Substitutions in an antibody against a bAvd-like protein

The target is a bAvd-like domain-containing protein from Pseudomonadota. The site in question centres on a short loop and the helices on either side of it, and the binder is an antibody Fv.

Target sequence: MRLMTKLEELDAYTHTVLHQFPRIERHLLSAEMRGAMNKVMRQVVVAWKRKQKSAALFDLDVEVEVFRGLIRKAHRLGYINTERLEVWMRHTNEIGRMVGAWIKNEGGKAMQ

Starting design: VH: QITLKESGPTLVKPTQTLTLTCTVSGFSVKDYIVHWIRQPPGKALEWLGVISSEGITSYNAAFMSRLTITKDNSKNQVVLTMNNMDPVDTATYYCARASGSRSGLDYWGQGTLVTVSS VL: DIQMTQSPSSLSASVGDRVTITCKASQDVSTYLAWYQQKPGKAPKLLIYDRSNRYTGVPDRFSGSGYGTDFTFTISSLQPEDIATYFCQQSLYSRNTFGQGTKLEIK

In silico complex, binder last:
Amino acid sequence: MRLMTKLEELDAYTHTVLHQFPRIERHLLSAEMRGAMNKVMRQVVVAWKRKQKSAALFDLDVEVEVFRGLIRKAHRLGYINTERLEVWMRHTNEIGRMVGAWIKNEGGKAMQ
Amino acid sequence: QITLKESGPTLVKPTQTLTLTCTVSGFSVKDYIVHWIRQPPGKALEWLGVISSEGITSYNAAFMSRLTITKDNSKNQVVLTMNNMDPVDTATYYCARASGSRSGLDYWGQGTLVTVSS
Amino acid sequence: DIQMTQSPSSLSASVGDRVTITCKASQDVSTYLAWYQQKPGKAPKLLIYDRSNRYTGVPDRFSGSGYGTDFTFTISSLQPEDIATYFCQQSLYSRNTFGQGTKLEIK
């Protein structure tokens, strides 16, 4: 599975969910989460294009975790139901597993 | 075969703590979301709360000070704990499953009547 | 929390009648609206989810429509076995809410 394809699917899903947030959040939490999603997408490209990938991959992993935190915040604030929390987290956790596999693969190369 | 079954005491005295267990089969509570709902005799359904597959909860605001939902993945069980029971809490208690964010509650237990009286 | 108000609270109709029950949400719930049938002494049974989708095995005389705050449940031709109480439920937000119910009786 291609990481970028899955990330684009998560981005599309995120766009749909954020549209349903309260209007007061349009330029607050909704915008912050779109920004966090864009930052994850940016960090994938950075890690892909960098000659030395280790730092870029750890930064990517951090940004995925920040995005998870924002999803949990949306649920705690009551903006999404628990079923949506599950679906959104499953998409995000799939990304996290792919990033983790990429980190592991790059660690193997460094030892060679 | 997907089933849910509520079990626990049928009579509780005022001020006591109620503990009900939802035992499921045909699916794993580690993978699915379970809701608790109650219905006082002859009255409307009242949503109590929900627990996610990862253990994250949300509760009805009216009950959140005395309501706790937990689960035991190894026993395939979801547990409702409600403190400081009162006669107005007399109701049939249900656990129910949802399979998606838009699917509704498609599988329900048979319910268990809990009577709160002195 | 979101209040769900059903109308009417009860009604009587004859076999073959078209029956309409409404559900009004205090806030926009998009399409996250379900309808349940409950017969005396039984657990509720899911009929309609996501506003308008019939659950598996539900007869096509049952339908739902609406969006946002105003929802309608319809039985196109009432049958004797449709005697029950009907509930709507919103599930858009983290706290779910049921309507107060509509008791349906046959004349």
């Amino acid at each position: 599975m291609r990481l970028m394809t899955k990330l684009e699917e998560l981005d599309a899903y995120t766009h749909t969910v954020l549209h349903q947030f309260p209007r007061i959040e349009r330029h607050l939490l909704s915008a912050e989460m779109r920004g966090a999603m864009n930052k994850v997408m940016r960090q994938v490209v950075v890690a892909w294009k960098r000659k030395q990938k280790s730092a870029a991959l750890f930064d990517l992993d951090v940004e995925v975790e920040v995005f998870r935190g924002l999803i949990r915040k949306a649920h705690r604030l009551g903006y999404i139901n628990t079923e949506r929390l599950e679906v959104w987290m499953r998409h995000t956790n799939e990304i996290g597993r792919m990033v983790g596999a990429w980190i592991k693969n790059e660690g193997g190369k460094a030892m060679q | 075969q997907i089933t849910l079954k509520e079990s626990g005491p049928t009579l509780v005295k005022p001020t006591q703590t109620l503990t009900l267990t939802c035992t499921v089969s045909g699916f794993s509570v580690k993978d699915y979301i379970v809701h608790w709902i109650r219905q006082p005799p002859g009255k409307a359904l009242e949503w109590l709360g929900v627990i996610s597959s990862e253990g994250i909860t949300s509760y009805n605001a009216a009950f959140m000070s005395r309501l706790t939902i937990t689960k035991d993945n190894s026993k395939n069980q979801v547990v409702l704990t409600m403190n400081n029971m009162d006669p107005v809490d007399t109701a049939t208690y249900y656990c129910a499953r949802a399979s998606g964010s838009r699917s509704g509650l498609d599988y329900w237990g048979q319910g268990t009547l809990v009577t709160v009286s002195s | 929390d979101i209040q769900m108000t059903q109308s009417p609270s009860s009604l009587s109709a004859s076999v073959g009648d078209r029956v309409t029950i409404t559900c009004k949400a205090s806030q926009d719930v998009s399409t996250y609206l379900a309808w349940y049938q409950q017969k005396p002494g039984k657990a509720p049974k899911l009929l309609i989810y996501d506003r308008s989708n019939r659950y598996t095995g539900v007869p096509d005389r049952f339908s739902g429509s609406g969006y946002g705050t105003d929802f309608t449940f319809t039985i196109s031709s009432l049958q004797p076995e449709d005697i029950a109480t009907y509930f709507c439920q919103q599930s858009l937000y983290s706290r779910n809410t049921f309507g107060q119910g509509t008791k349906l009786e046959i004349k």

Every structure here is computed, and every verdict on binding is a prediction drawn from a modelled interface rather than a measurement.

Antibody residues carry H: for the heavy chain or L: for the light chain and are numbered sequentially along each. Residues without a prefix belong to the target, whose loop runs from G78 to N81. Each mutant is made from, and compared with, the current lead, which at first is the starting design.

1. In CDR-H2, H:S53 hydrogen-bonds to E86 through both backbone and side chain. Does H:S53→G strengthen predicted binding? Result: No, predicted binding gets weaker, and the starting design remains the current lead. The mutant has no reliable pose. Glycine removes the hydroxyl and makes the backbone more flexible, either of which could loosen the hold on the E86 carboxylate.

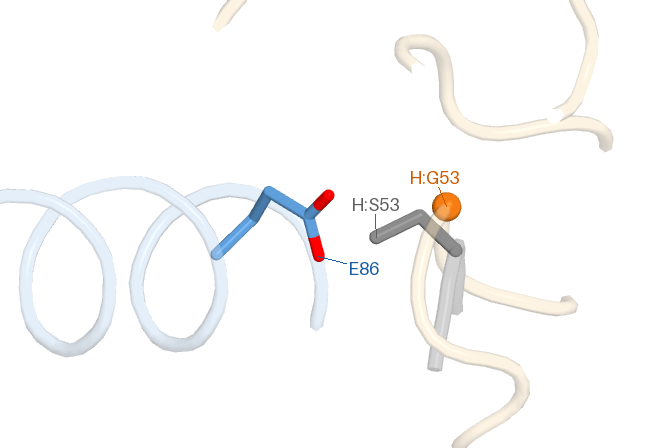
H:S53→G beside E86, with the old side chain in gray, the new in orange and target residues in blue. The close-ups each come from a single predicted structure, whose polar contacts are dashed; the description keeps to bonds found in a majority of the models.

2. H:S53 bonds to E86, while L:S94 in CDR-L3 rests on G78 and forms backbone hydrogen bonds with G78 and I80. Would H:S53→T with L:S94→A help or hurt the modelled interaction? Result: Help, and this mutant becomes the current lead. Both positions keep their bonds, H:T53 adds packing against E86, and L:Y93 now touches P22. Threonine plausibly suits E86 by offering a methyl group alongside the hydroxyl, but neither substitution can be credited alone.

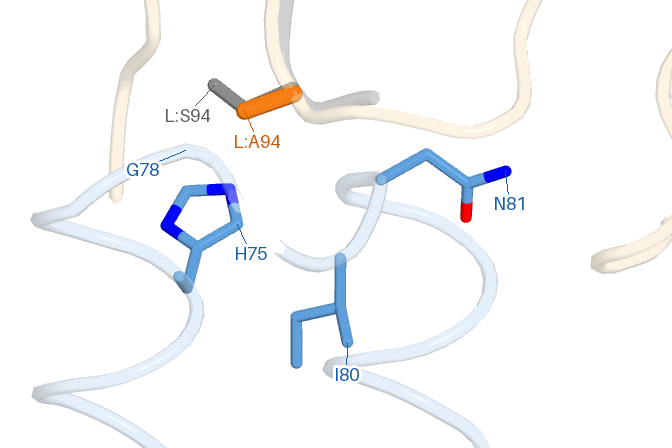
L:S94→A with target residues H75, G78, I80 and N81.

3. H:I33 in CDR-H1 lies against T82, E83 and E86, and H:V50 in CDR-H2 also meets T82. After H:I33→L and H:V50→I, is the antibody expected to bind more or less avidly? Result: Far less avidly, it seems, and both are dropped. No dependable pose emerges. Although conservative, these substitutions move a branch point and add a carbon around T82, where the fit may be too close to allow reshaping.

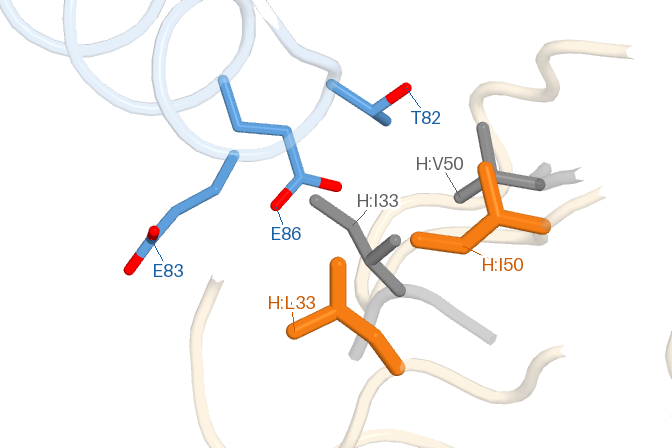
H:I33→L and H:V50→I with target residues T82, E83 and E86.

4. H:A98 in CDR-H3 touches E83. L:Y93 in CDR-L3 hydrogen-bonds to the Q20 backbone and contacts P22, G78 and Y79. Do H:A98→L and L:Y93→F make the modelled antibody stickier? Result: No, it is predicted to be much less sticky, so the current lead stands. L:F93 keeps only the Y79 contact. H:L98 still touches E83, but the hydrogen bond from H:H35 to E83 disappears. The larger leucine may disturb that glutamate, though this pair alone cannot assign blame.

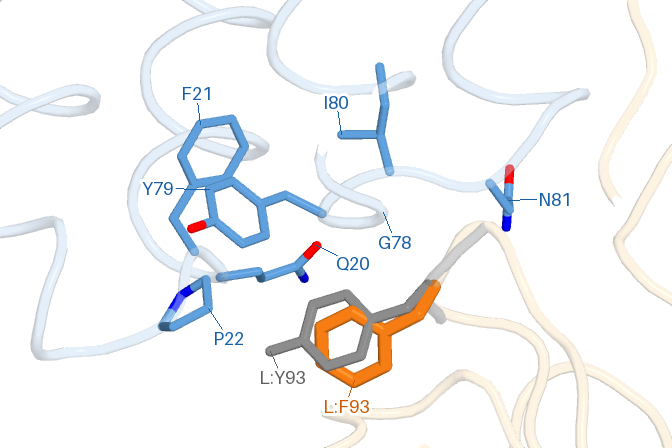
L:Y93→F with target residues including Q20, P22, G78 and Y79.

5. H:S101 in CDR-H3 bonds through its backbone to N81 and lies against E83 and R84, while L:A94 pairs with the backbone of G78 and I80. Are H:S101→Y and L:A94→T bad news for binding? Result: Yes, predicted binding suffers, and neither is kept. The antibody shifts position: H:Y101 contacts T5, E8 and E9, hydrogen-bonding to the last, and L:T94 also meets E9. H:S52 loses its packing with E86, as does L:Y93 with P22. One or both larger side chains probably fit the original arrangement poorly.

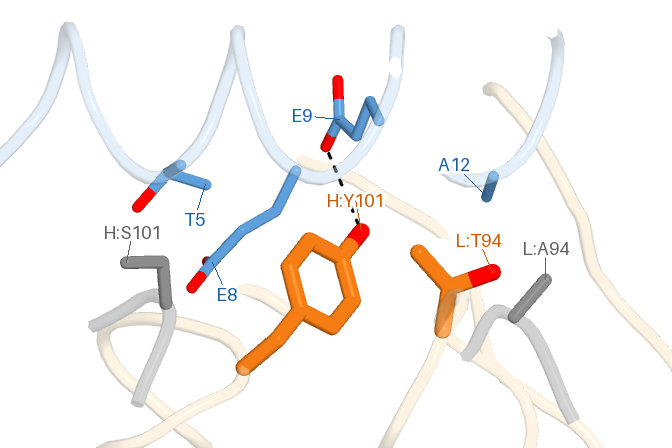
L:A94→T and H:S101→Y near T5, E8, E9 and A12, with the current lead laid onto the mutant's pose.

6. L:L92 in CDR-L3 touches Q20 and bonds backbone to backbone with N81. Its neighbour L:Y93 reaches Q20, P22, G78 and Y79. Do L:L92→D and L:Y93→W strengthen predicted binding? Result: No, it gets much weaker, and the current lead is unchanged. The mutant cannot be placed with confidence. Aspartate may be costly to strip of water where leucine sat, and tryptophan may be too broad for the space beside the loop.

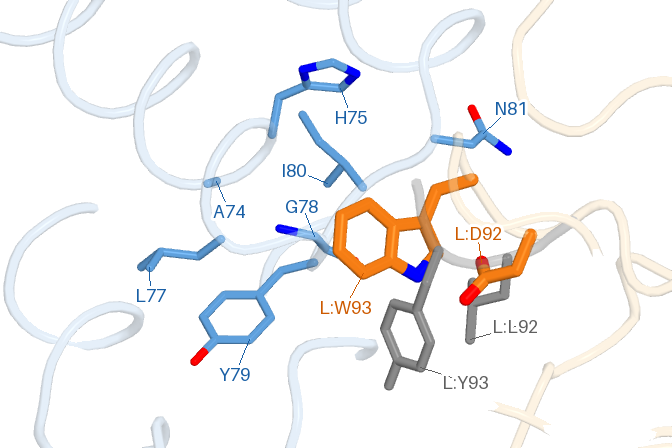
L:L92→D and L:Y93→W laid onto the current lead's pose, near target residues including G78, Y79, I80 and N81.

7. L:L92 and L:A94 both bond to the backbone of the target loop, and they touch Q20 and G78 respectively. Would L:L92→D with L:A94→L help or hurt the modelled interaction? Result: Hurt, and badly, so both are discarded. There is no trustworthy pose. Sharing L:D92 with the previous mutant casts suspicion on the aspartate, but leucine crowding G78 could also explain the loss.

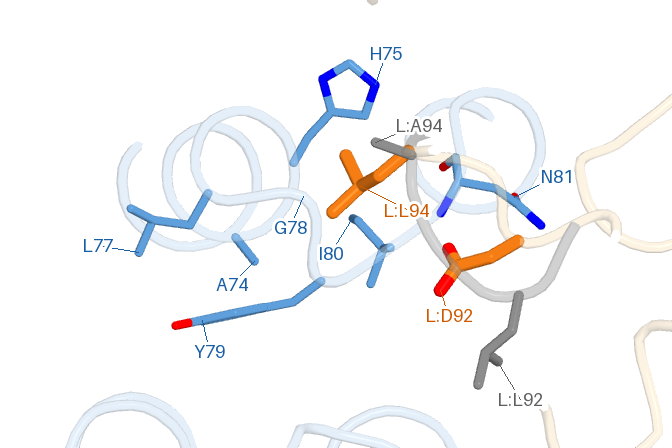
L:L92→D and L:A94→L laid onto the current lead's pose, near target residues including H75, G78, I80 and N81.

8. H:S52 in CDR-H2 touches and hydrogen-bonds to E86, and H:A98 sits against E83. After H:S52→Q and H:A98→F, is the antibody expected to bind more or less avidly? Result: Much less avidly, it appears, and the current lead stays. The binding pose is uncertain. Both substitutions put large side chains where small ones meet the helix, which may hold the antibody away from its glutamates.

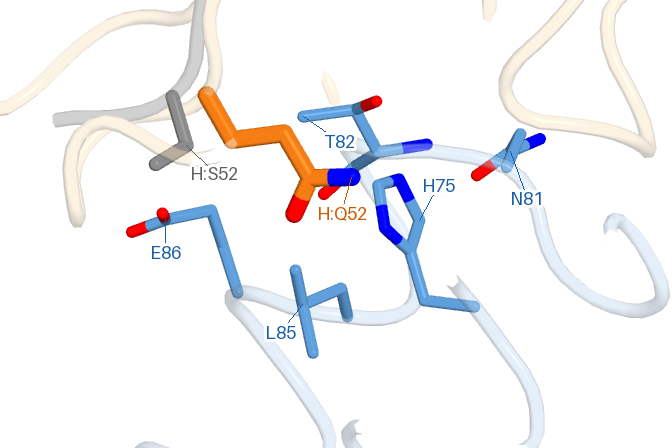
H:S52→Q laid onto the current lead's pose, near target residues including T82, L85 and E86.

9. H:E54 in CDR-H2 only grazes E86, whereas L:S91 in CDR-L3 makes a backbone hydrogen bond to N81. Are H:E54→T and L:S91→L bad news for binding? Result: Yes, computed binding suffers greatly, and neither goes forward. No convincing pose is available to explain why. Removing a negative charge near E86 looks harmless, so leucine's bulk near N81 is the likelier cause, though it is not tested alone.

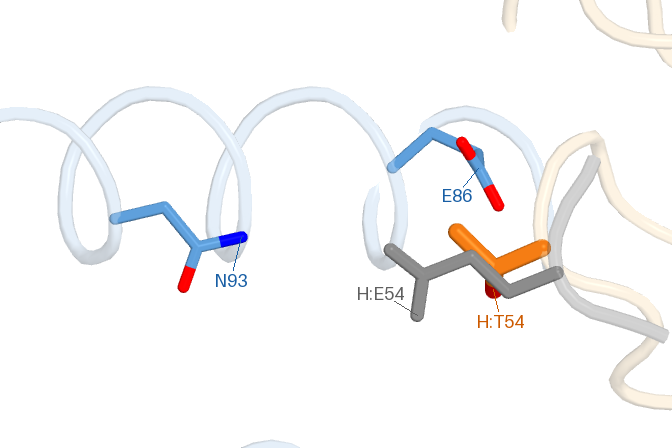
H:E54→T laid onto the current lead's pose, with target residues E86 and N93.

10. H:S52 offers E86 a hydroxyl at close range. Does H:S52→M alone make the modelled antibody stickier? Result: No, it is predicted to be far less sticky, and serine stays. The model settles on no clear pose. Methionine is longer and lacks the hydroxyl. Together with the glutamine in mutant 8, this suggests that the position needs a side chain that is small as well as polar.

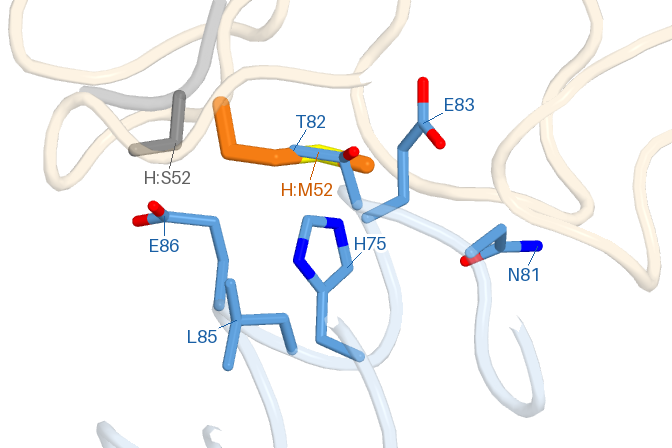
H:S52→M laid onto the current lead's pose, near target residues including T82, E83, L85 and E86.

11. H:S58 in CDR-H2 just brushes H75 and T82. L:Y93 bonds to the Q20 backbone and contacts P22, G78 and Y79. Do H:S58→F and L:Y93→F strengthen predicted binding? Result: Yes, greatly, and this mutant becomes the current lead. H:F58 lies against H75, R76 and G78, while L:F93 retains only Y79 and H:S52 loses its hydrogen bond to E86. The new ring at H:58 probably covers surface that serine hardly reaches, outweighing those losses. Neither substitution is isolated, but L:F93 is evidently tolerable here, which points to H:L98 as the trouble in mutant 4.

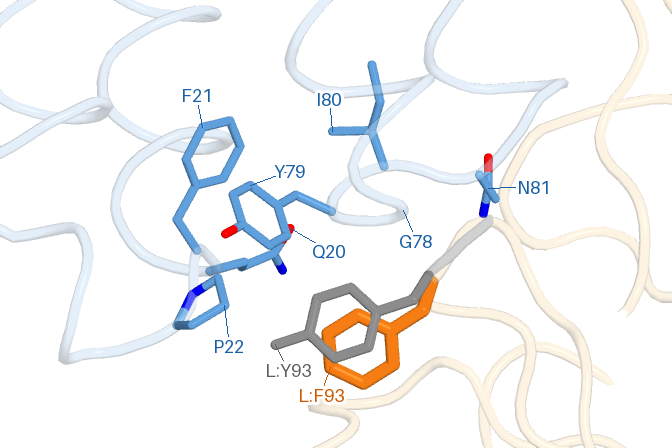
L:Y93→F among target residues including Q20, F21, P22 and Y79.

12. H:G100 in CDR-H3 has only glancing contact with E83, and L:A94 rests on G78 while bonding to the loop backbone. Would H:G100→D with L:A94→S help or hurt the modelled interaction? Result: Hurt, severely, and the current lead holds. The mutant yields no reliable pose. Serine at L:94 makes the same contacts as alanine in the starting design, so aspartate is the stronger suspect. It may repel E83 or restrict a backbone shape that glycine allows.

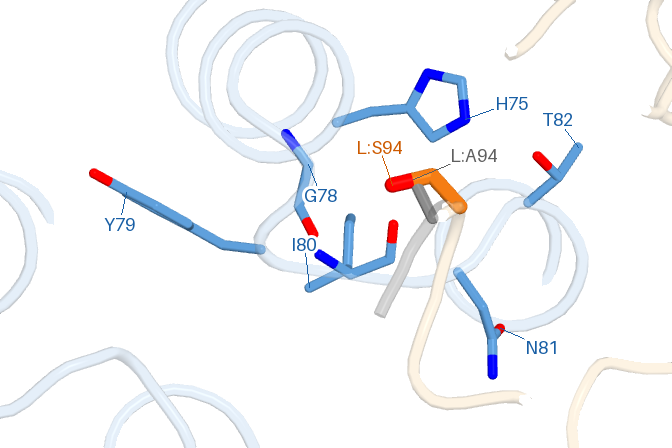
L:A94→S laid onto the current lead's pose, near target residues including G78, Y79 and I80.

13. H:T53 nestles against E86 and hydrogen-bonds to it through backbone and side chain. After H:T53→A, is the antibody expected to bind more or less avidly? Result: Far less avidly, it seems, so threonine is retained. Its replacement's contacts cannot be established. Alanine, like glycine in mutant 1, has no hydroxyl, and the two losses suggest that the side-chain bond to E86 matters.

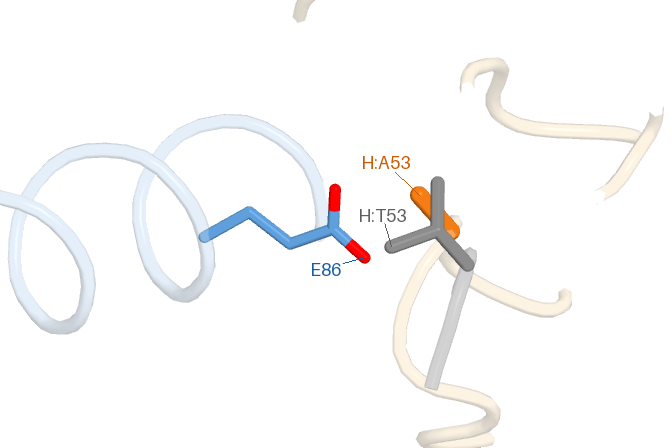
H:T53→A laid onto the current lead's pose, beside target residue E86.

14. L:Y32 in CDR-L1 hydrogen-bonds to R84. Does L:Y32→F make the modelled antibody stickier? Result: No, it is predicted to be about equally sticky, and the current lead keeps tyrosine. Phenylalanine leans against R84, and L:S30 gains a hydrogen bond to Q20. Either the tyrosine hydroxyl contributes little or these new contacts make up for it.

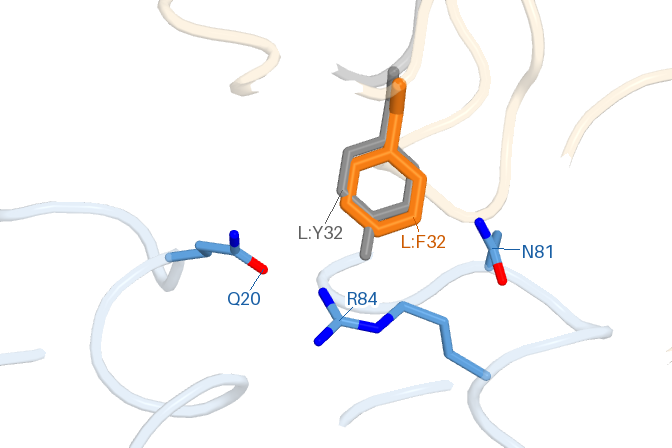
L:Y32→F with target residues Q20, N81 and R84.

15. H:S101 lies against E83 and R84, with its backbone bonded to N81. Is H:S101→E bad news for binding? Result: No, good news: predicted binding rises, and this mutant becomes the current lead. Glutamate keeps those contacts, forms a salt bridge with R84, and both touches and hydrogen-bonds to Y13. Its negative charge probably suits a spot where R84 lies close to the similarly positive H:R102.

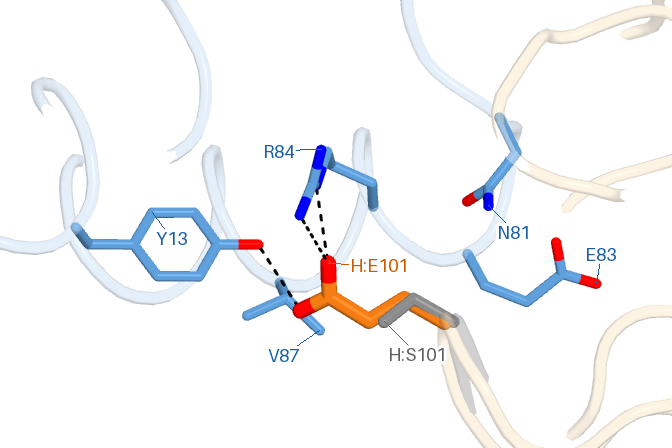
H:S101→E with target residues Y13, N81, E83, R84 and V87.

The best design overall is mutant 15, which carries H:S53→T, H:S58→F, H:S101→E, L:Y93→F and L:S94→A. It is predicted to bind far better than the starting design. Its interface is modelled with confidence and again includes the hydrogen bond from H:S52 to E86.

Final design: VH: QITLKESGPTLVKPTQTLTLTCTVSGFSVKDYIVHWIRQPPGKALEWLGVISTEGITFYNAAFMSRLTITKDNSKNQVVLTMNNMDPVDTATYYCARASGERSGLDYWGQGTLVTVSS VL: DIQMTQSPSSLSASVGDRVTITCKASQDVSTYLAWYQQKPGKAPKLLIYDRSNRYTGVPDRFSGSGYGTDFTFTISSLQPEDIATYFCQQSLFARNTFGQGTKLEIK

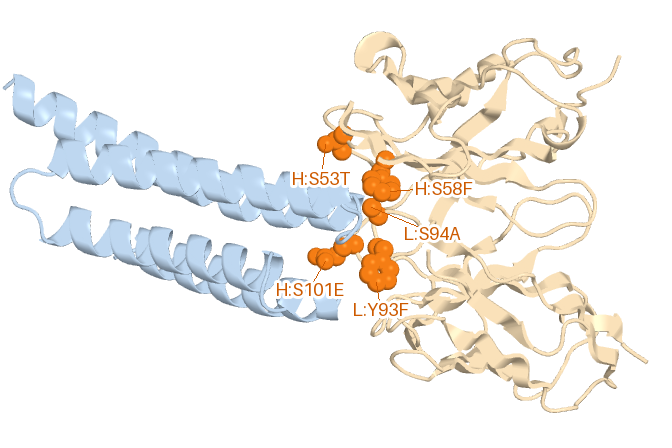
The whole final complex, with the target in pale blue, the antibody in pale orange and side chains that differ from the start as orange spheres.

Along the helix bearing T82 to E86, the predictions favor a close fit: small hydroxyl-bearing side chains at H:52 and H:53 for E86, H:H35 and a small H:A98 at E83, and the existing shapes of H:I33 and H:V50 around T82. Toward the edges, they favor glutamate at H:101 for R84 and Y13 and, on paired evidence, phenylalanine at H:58 for H75, R76 and G78. Either tyrosine or phenylalanine serves at L:32.

The target loop is held largely by backbone hydrogen bonds from CDR-L3, where the favored designs have L:S91, L:L92, a single aromatic ring at L:93 and a small residue at L:94. The predictions most clearly disfavor losing the hydroxyl at H:53 or putting a long side chain at H:52. Paired substitutions also caution against bulk at H:98, L:91 and L:94, tyrosine at H:101, tryptophan at L:93, and aspartate at H:100 or L:92.